User: An aspartate on one strand of this target, a lipocalin family protein from Lacibacter or possibly one domain of it, meets several side chains of a designed nanobody.

Target: MLRSTLKLLPFLFLVLFAANSCKKKSDPKSKTQLVTERDWKMTKFEVKENNNAWDDLLAGQPACDADDRHVFRTNNTYEINEGPSKCVPTDPQIVDNGTWSFGDNETKFIYDGIPFTIDQLDGNTLVISYTDNTSPPDVYYFKITFTH

Starting nanobody: QVQLVESGGGSVQAGGSLRLSCAASGKTYGIMNAGWFRQAPGKEREGVAALNIVVGTTYYADSVKGRFTVSLDNAKNTVYLQMNSLKPEDTALYYCAAARFNLGGLDVPENYKYWGQGTQVTVSA

Modelled complex:
Amino acid sequence: MLRSTLKLLPFLFLVLFAANSCKKKSDPKSKTQLVTERDWKMTKFEVKENNNAWDDLLAGQPACDADDRHVFRTNNTYEINEGPSKCVPTDPQIVDNGTWSFGDNETKFIYDGIPFTIDQLDGNTLVISYTDNTSPPDVYYFKITFTH
Amino acid sequence: QVQLVESGGGSVQAGGSLRLSCAASGKTYGIMNAGWFRQAPGKEREGVAALNIVVGTTYYADSVKGRFTVSLDNAKNTVYLQMNSLKPEDTALYYCAAARFNLGGLDVPENYKYWGQGTQVTVSA
Repeated sequence: MLRSTLKLLPFLFLVLFAANSCKKKSDPKSKTQLVTERDWKMTKFEVKENNNAWDDLLAGQPACDADDRHVFRTNNTYEINEGPSKCVPTDPQIVDNGTWSFGDNETKFIYDGIPFTIDQLDGNTLVISYTDNTSPPDVYYFKITFTH
Repeated sequence: QVQLVESGGGSVQAGGSLRLSCAASGKTYGIMNAGWFRQAPGKEREGVAALNIVVGTTYYADSVKGRFTVSLDNAKNTVYLQMNSLKPEDTALYYCAAARFNLGGLDVPENYKYWGQGTQVTVSA
């Protein structure tokens, strides 16, 4: 007689668990969550001199470099790993690492201490940019695009 | 990882010349700036020369202008520092440095992520 009520508790728990999961998925993601929840592939690294055309410095890189993955972690570190393939099989899986953070009310992406402007950040795309005025009279614009 | 290896240091008498080399290996994509820094005993590290690899612009400390030349060999992923008319004051440990995705320059060592181990230059009076 004491075990008939126990069969109802598992059903009630599953219903509450499902409802809570749906509620959490409807909330807008924070910028930190957008950056850190999935790894990123750098798909463009573009430079522009003055008013000239953009030039993509990653154009023509081999597929084994093109699949490198940036992982940004909540402890404000990042790593770059080789992903599924290596150009040199004996190379380490971790290609590089460093630091990242937000600045200026999450309008800047501080990448290895360099304050890039965030041009786009959503569930699919991160675009950051920087202007180099250190070579007058020329001005250089840099834009980095990450996707999943 | 990018690895930087300096070579070409040594001892020379004042008025002499040396050429330093900095060979880069590893994943060098996005390296935009290379620089030479030096540190003499009891002094702070100072920028000597820098090169924007993308556009070829060069920068020099006032103390070395007209005597030192920075250059790049793209085929070898190697940056050079030609040092002429050397003075005892040029005695230091010379470091190669490189920056990915950022602005270089002489006064911003914090912008250079990758550093070599250094090569000693000693100039006798």

What surrounds that aspartate?

Model: Numbering sequentially along each chain, without an antibody scheme, it is target Asp96, held by the binder's Arg100, Lys113 and Tyr114 in CDR3. Binder Phe101 lies against a hydrophobic patch, and Lys27 in CDR1 pairs with target Asp65, Asp68 and Glu82. All structures and outcomes here reflect a computer model's view of the interface rather than laboratory measurement. Each variant is made from the baseline, the best design so far.

User: Where does the variant with K27N, N111I and K113R land relative to the baseline?

Model: Far below it, with no reliable pose predicted. Binder Lys27 loses its charge, and arginine replaces the Lys113 that bridges target Asp96 and Asp112. Either could matter, but their effects cannot be separated from N111I.

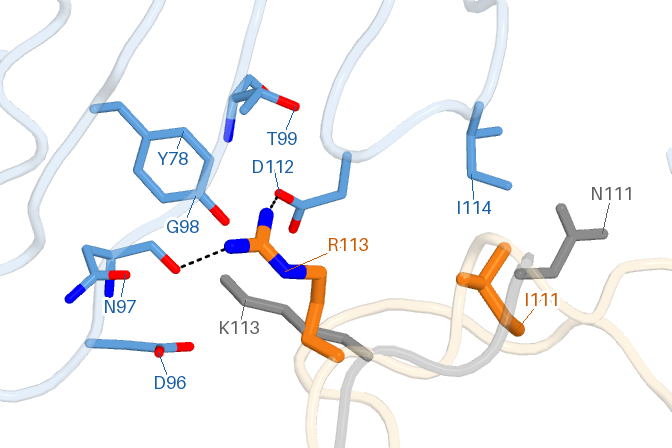
K113R and N111I near target Asp96, Asp112 and Ile114, with old side chains gray, new ones orange and target residues blue. Dashes in these pictures mark polar contacts in a single prediction; a bond that most other predictions lack is treated as absent in the text.

User: How is binding affected by L103N?

Model: Positively, in the prediction, and this becomes the baseline. In CDR3, leucine rests against target Tyr130 and Asp132, whereas asparagine touches target Ile114. Binder Asn102 gains a backbone hydrogen bond to target Tyr130, though binder Tyr59 loses its bond to target Ser135. A polar residue may help the loop settle.

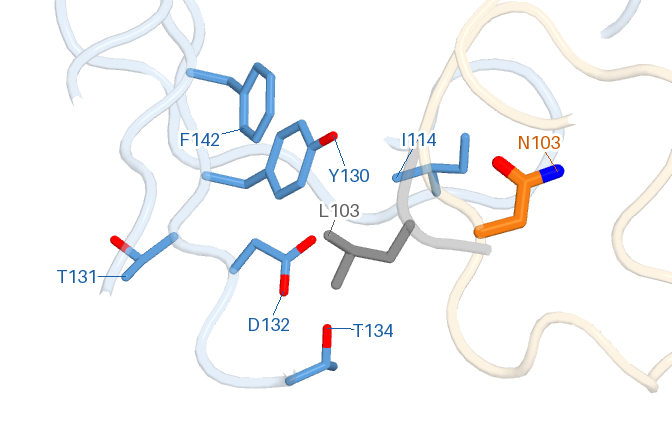
L103N near target Ile114, Tyr130 and Asp132.

User: Do M32F, N33G and R100K tend to improve or spoil binding?

Model: They are predicted to spoil it. The new Phe32 in CDR1 trades target Phe142 for Leu57, and binder Lys100 preserves the salt bridge to target Asp96. Binder Asn102 loses its bonds to target Tyr130 and Asp132, which may explain the decline.

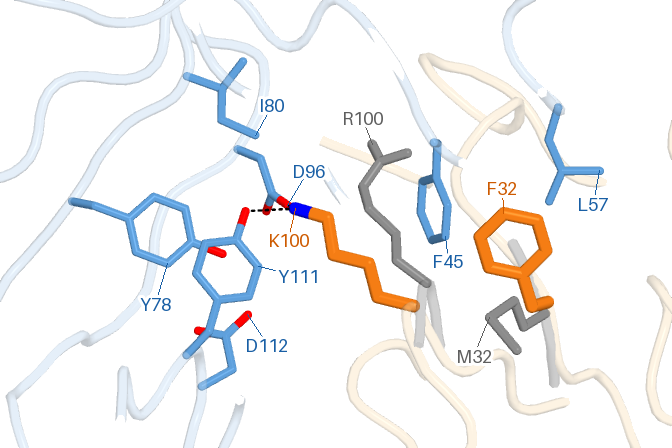
R100K and M32F near target Phe45, Leu57 and Asp96.

User: Does the variant with R100Q, F101Q and Y114M retain less affinity than the baseline?

Model: Yes, far less is predicted, and its placement is uncertain. It removes two partners of target Asp96 and puts a polar amide where a ring fits among target Phe45, Tyr111, Ile114, Phe116 and Ile144.

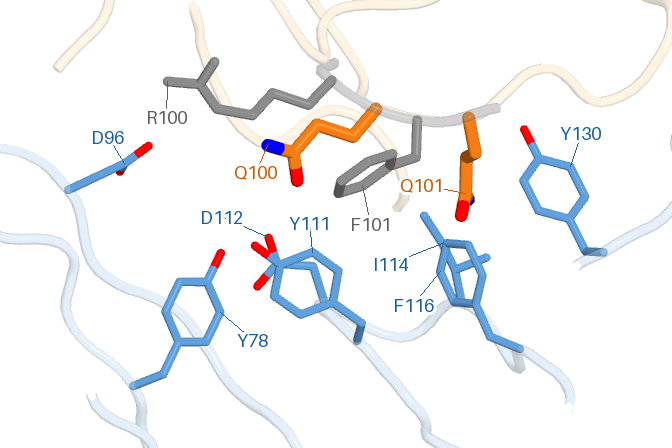
F101Q and R100Q laid onto the baseline pose, near target Asp96, Tyr111 and Phe116.

User: Where do Y29T, M32L and R100I place the design?

Model: Far below the baseline, by prediction. Binder Thr29 lacks the tyrosine's hydrogen bond to target Asp68, binder Leu32 keeps target Phe142 but loses Phe45, and binder Ile100 cannot pair with target Asp96. Lost reach and charge probably both contribute.

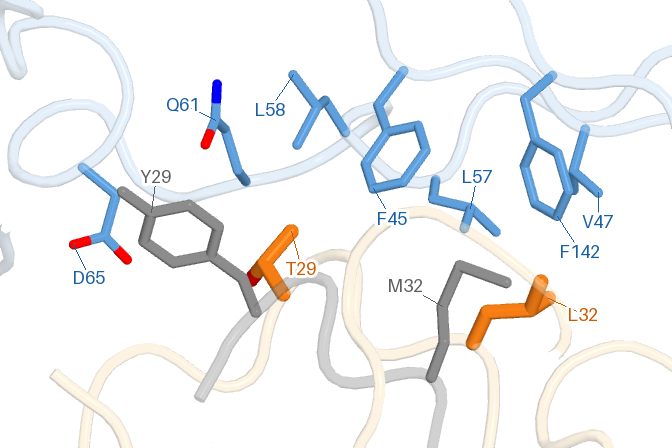
M32L and Y29T near target Phe45, Leu58 and Phe142.

User: How is binding affected by T57V, K113D and Y114S?

Model: Very negatively in the model, which finds no dependable pose. Binder Asp113 would face target Asp96 and Asp112, plausibly turning attraction into repulsion, while Y114S removes a tyrosine bonded to that same Asp96.

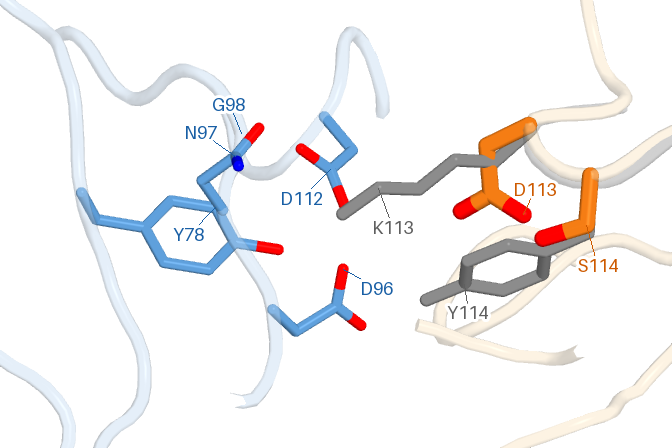
K113D and Y114S laid onto the baseline pose, near target Asp96 and Asp112.

User: Do R100Y, F101Y and N102S improve or spoil binding?

Model: They are expected to spoil it badly. The binder shifts, losing the salt bridge from position 100 and the hydrogen bonds from 102. Its Tyr101 keeps only part of the original hydrophobic patch, perhaps because a hydroxyl suits it poorly.

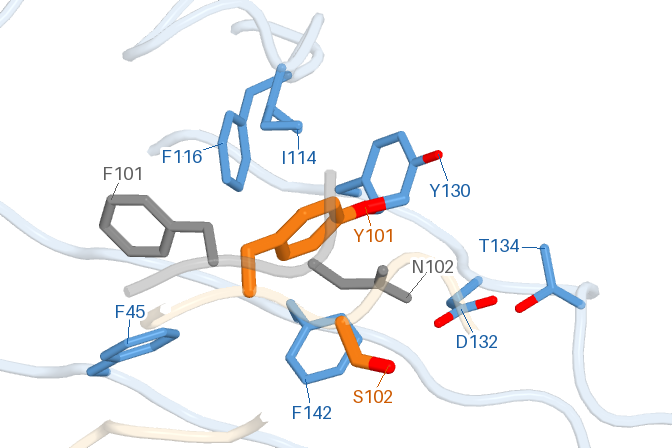
F101Y and N102S near target Ile114, Phe116 and Asp132.

User: Does the variant with R100W, F101I and K113M retain less affinity?

Model: Yes, the model expects far less and cannot place it with confidence. Both positive charges beside target Asp96 disappear along with the binder's Phe101 ring, and hydrophobic replacements apparently cannot compensate.

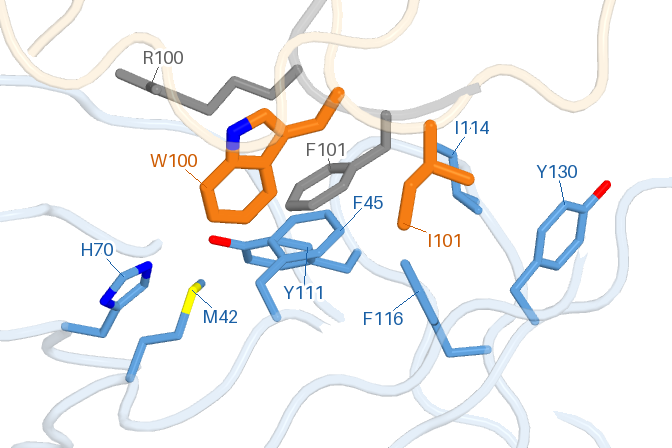
F101I and R100W near target Phe45, Tyr111 and Phe116.

User: Where does the variant with M32F, A99G and R100K land?

Model: Above the baseline in the prediction, so it takes over. The pose shifts, and binder Phe32 nestles against target Val47, Leu57, Tyr140 and Phe142. In CDR2, Asn52 gains target Tyr140 and Tyr59 bonds to target Asp138. The earlier variant with M32F and R100K carried N33G instead of A99G, so context matters. Neither glycine makes steady contact, and any effect may come through loop shape.

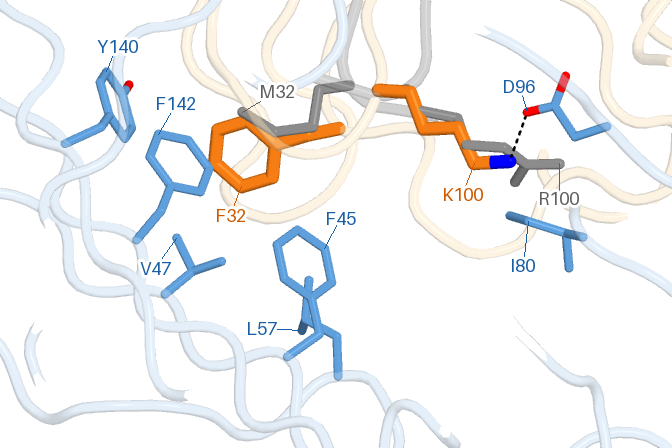
M32F and R100K near target Val47, Asp96, Tyr140 and Phe142.

User: How is binding affected by Y59F, G105L and Y114G?

Model: Very negatively, with no trustworthy pose computed. The binder gives up hydroxyls bonded to target Asp138, Tyr140 and Asp96, and leucine may crowd the spot where its Gly105 backbone bonds to target Thr134.

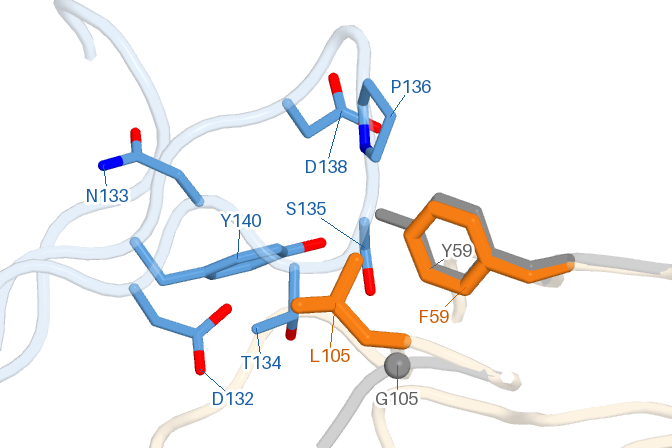
Y59F and G105L laid onto the baseline pose, near target Thr134, Asp138 and Tyr140.

User: Do K100R, N103S and G104P improve or spoil binding?

Model: Neither, the prediction suggests, so the baseline stays. Arginine preserves the bridge to target Asp96, and binder Ser103 bonds to target Asp132, Thr134 and Ser135. Binder Gly105 loses its bond to that threonine, perhaps offsetting the gains.

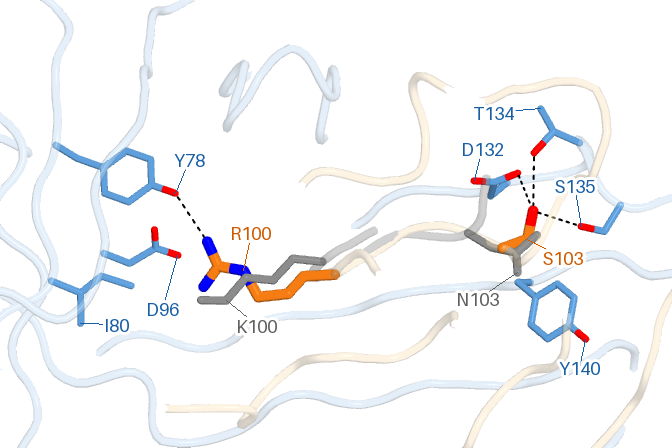
N103S and K100R near target Asp96, Asp132 and Ser135.

User: Does the variant with K27R, V54A and N103L retain less affinity?

Model: Yes, far less by prediction. Binder Arg27 keeps the lysine's salt bridges, so the likelier causes lie elsewhere. Binder Ala54 no longer reaches target Leu57, and leucine at 103 cannot make asparagine's side-chain bonds to target Asp132 and Ser135.

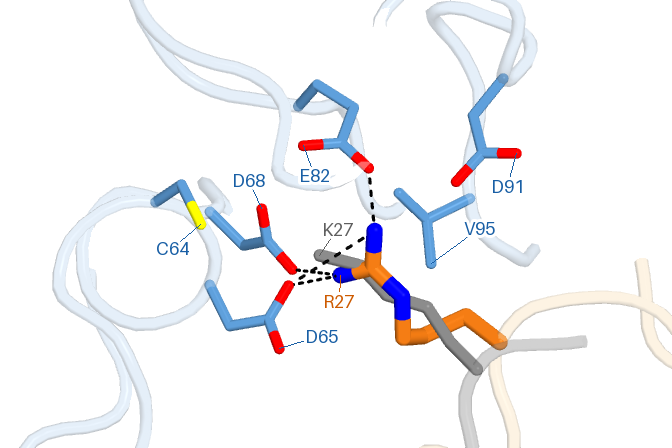
K27R near target Asp65, Asp68 and Glu82.

User: Where do N33G, I53S and N103S place the design?

Model: Above the baseline, as modelled, and all are carried forward. Binder Ser103 keeps asparagine's bonds to target Asp132 and Ser135 and adds a backbone bond to Asp132, while binder Phe101 gains target Phe116. Positions 33 and 53 make no lasting contact, but serine at 103 cannot take sole credit, since it also appears in a variant that only ties.

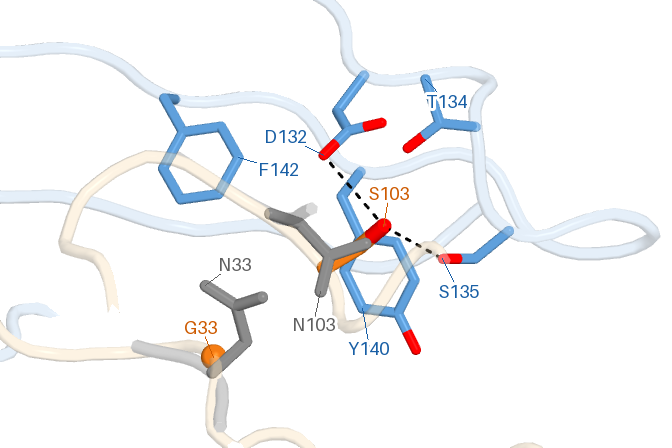
N103S and N33G with target Asp132, Ser135 and Tyr140.

User: How is binding affected by G105F?

Model: Very negatively, according to the prediction. The ring touches target Ser135 and Tyr140, but glycine's backbone bond to that serine goes, as do binder Ser103's backbone bond and Lys100's salt bridge. This single substitution suggests that bulk here distorts CDR3.

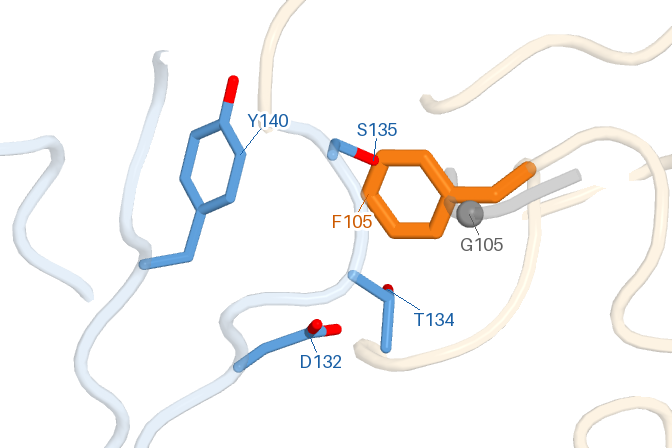
G105F near target Asp132, Ser135 and Tyr140.

User: Do F32D, S103N and G105P improve or spoil binding?

Model: They are predicted to spoil it severely. The pose moves, binder Asp32 only grazes target Phe142, and binder positions 103 and 105 lose their contacts. A charge probably suits the hydrophobic patch poorly, and proline restricts the backbone.

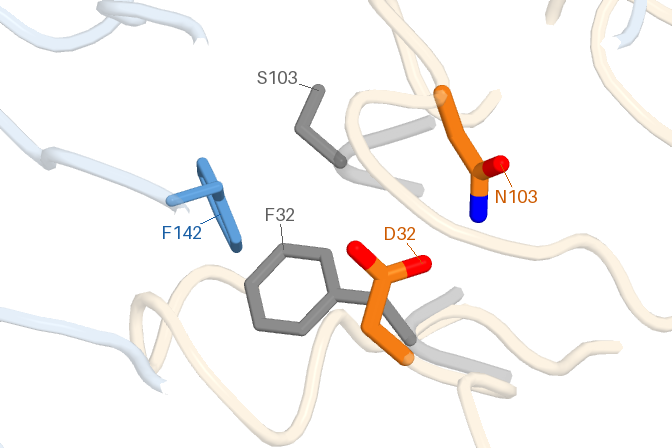
S103N and F32D with target Phe142, the old binder laid onto the new pose.

User: Does the A34L variant retain less affinity?

Model: No, about the same is predicted, and the baseline stands. Neither side chain at this CDR1 position makes steady target contact. Binder Lys100 loses its salt bridge, so that pairing may be dispensable here.

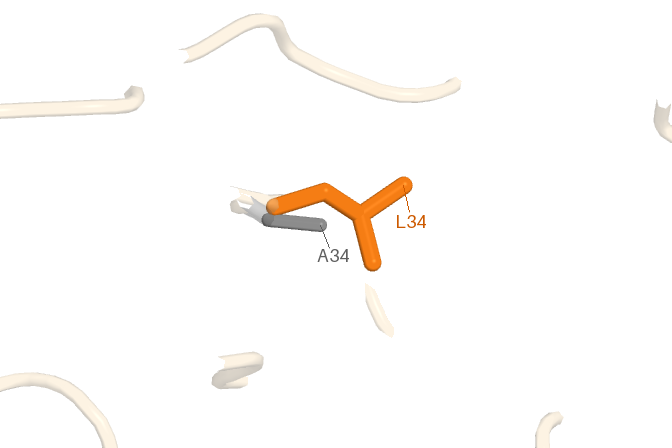
A34L, with no target residue close enough to draw.

User: Where does the N102S variant land?

Model: On par in the model, so it is not adopted. In this pose binder Asn102 only brushes target Asp132 and Phe142, so serine has little to lose.

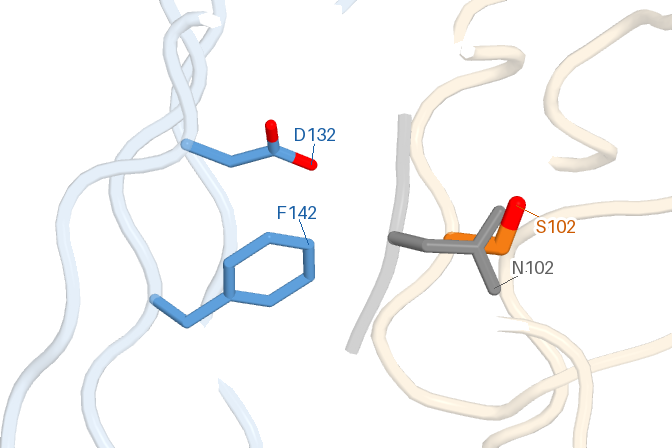
N102S near target Asp132 and Phe142.

User: How is binding affected by Y29S, V54D and F101G?

Model: Very negatively, and the model cannot settle on a pose. The binder loses Tyr29's bond to target Asp68, puts a charge beside target Leu57 and deletes its Phe101 ring. Any of these could contribute.

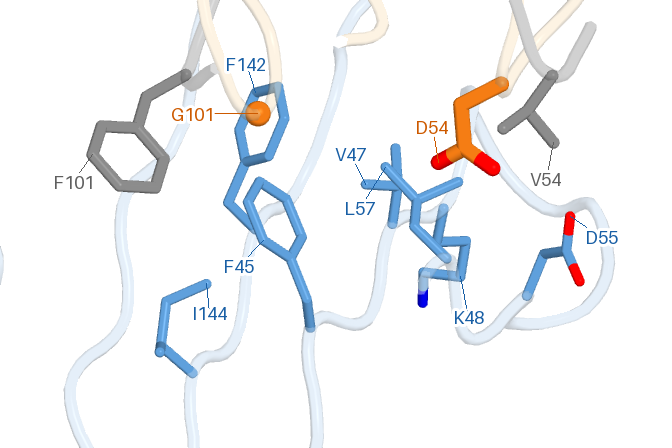
F101G and V54D laid onto the baseline pose, near target Phe45, Leu57 and Ile144.

User: Which design is best overall, and what does this target want?

Model: The best carries M32F, N33G, I53S, A99G, R100K and L103S. It is predicted to bind far better than the start, with a confidently modelled interface.

Final nanobody: QVQLVESGGGSVQAGGSLRLSCAASGKTYGIFGAGWFRQAPGKEREGVAALNSVVGTTYYADSVKGRFTVSLDNAKNTVYLQMNSLKPEDTALYYCAAGKFNSGGLDVPENYKYWGQGTQVTVSA

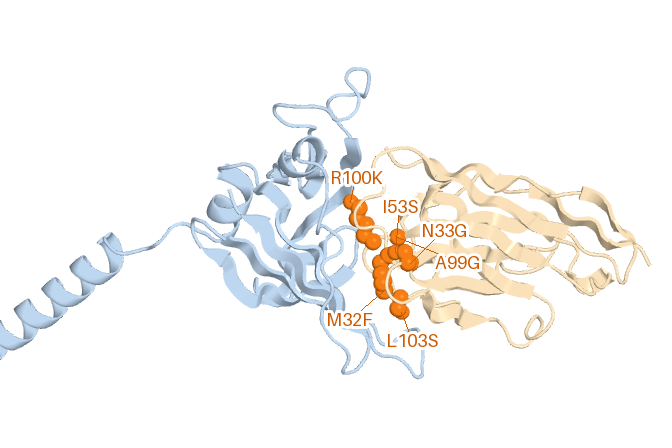
The final complex, target pale blue and binder pale orange, with side chains that differ from the start as orange spheres.

The predictions favor positive binder side chains facing the target's acids: Lys27 at Asp65, Asp68 and Glu82, Lys113 at Asp96 and Asp112, and lysine or arginine at 100. They favor Phe101 against the target's Phe45, Tyr111 and Phe116, and, in the final pose, Phe32 against its Val47, Leu57, Tyr140 and Phe142. Binder tyrosines 29, 59 and 114 supply hydrogen bonds, and Val54 covers target Leu57. Beside target Asp132 and Ser135, the preference is for a small polar residue at binder position 103 and glycine at 105, while positions 34 and 102 tolerate the single substitutions tried.

The predictions disfavor bulk at 105, acids facing acids and polar groups in the hydrophobic patches. Only the first is isolated by a single substitution, and the others are inferred from combined changes.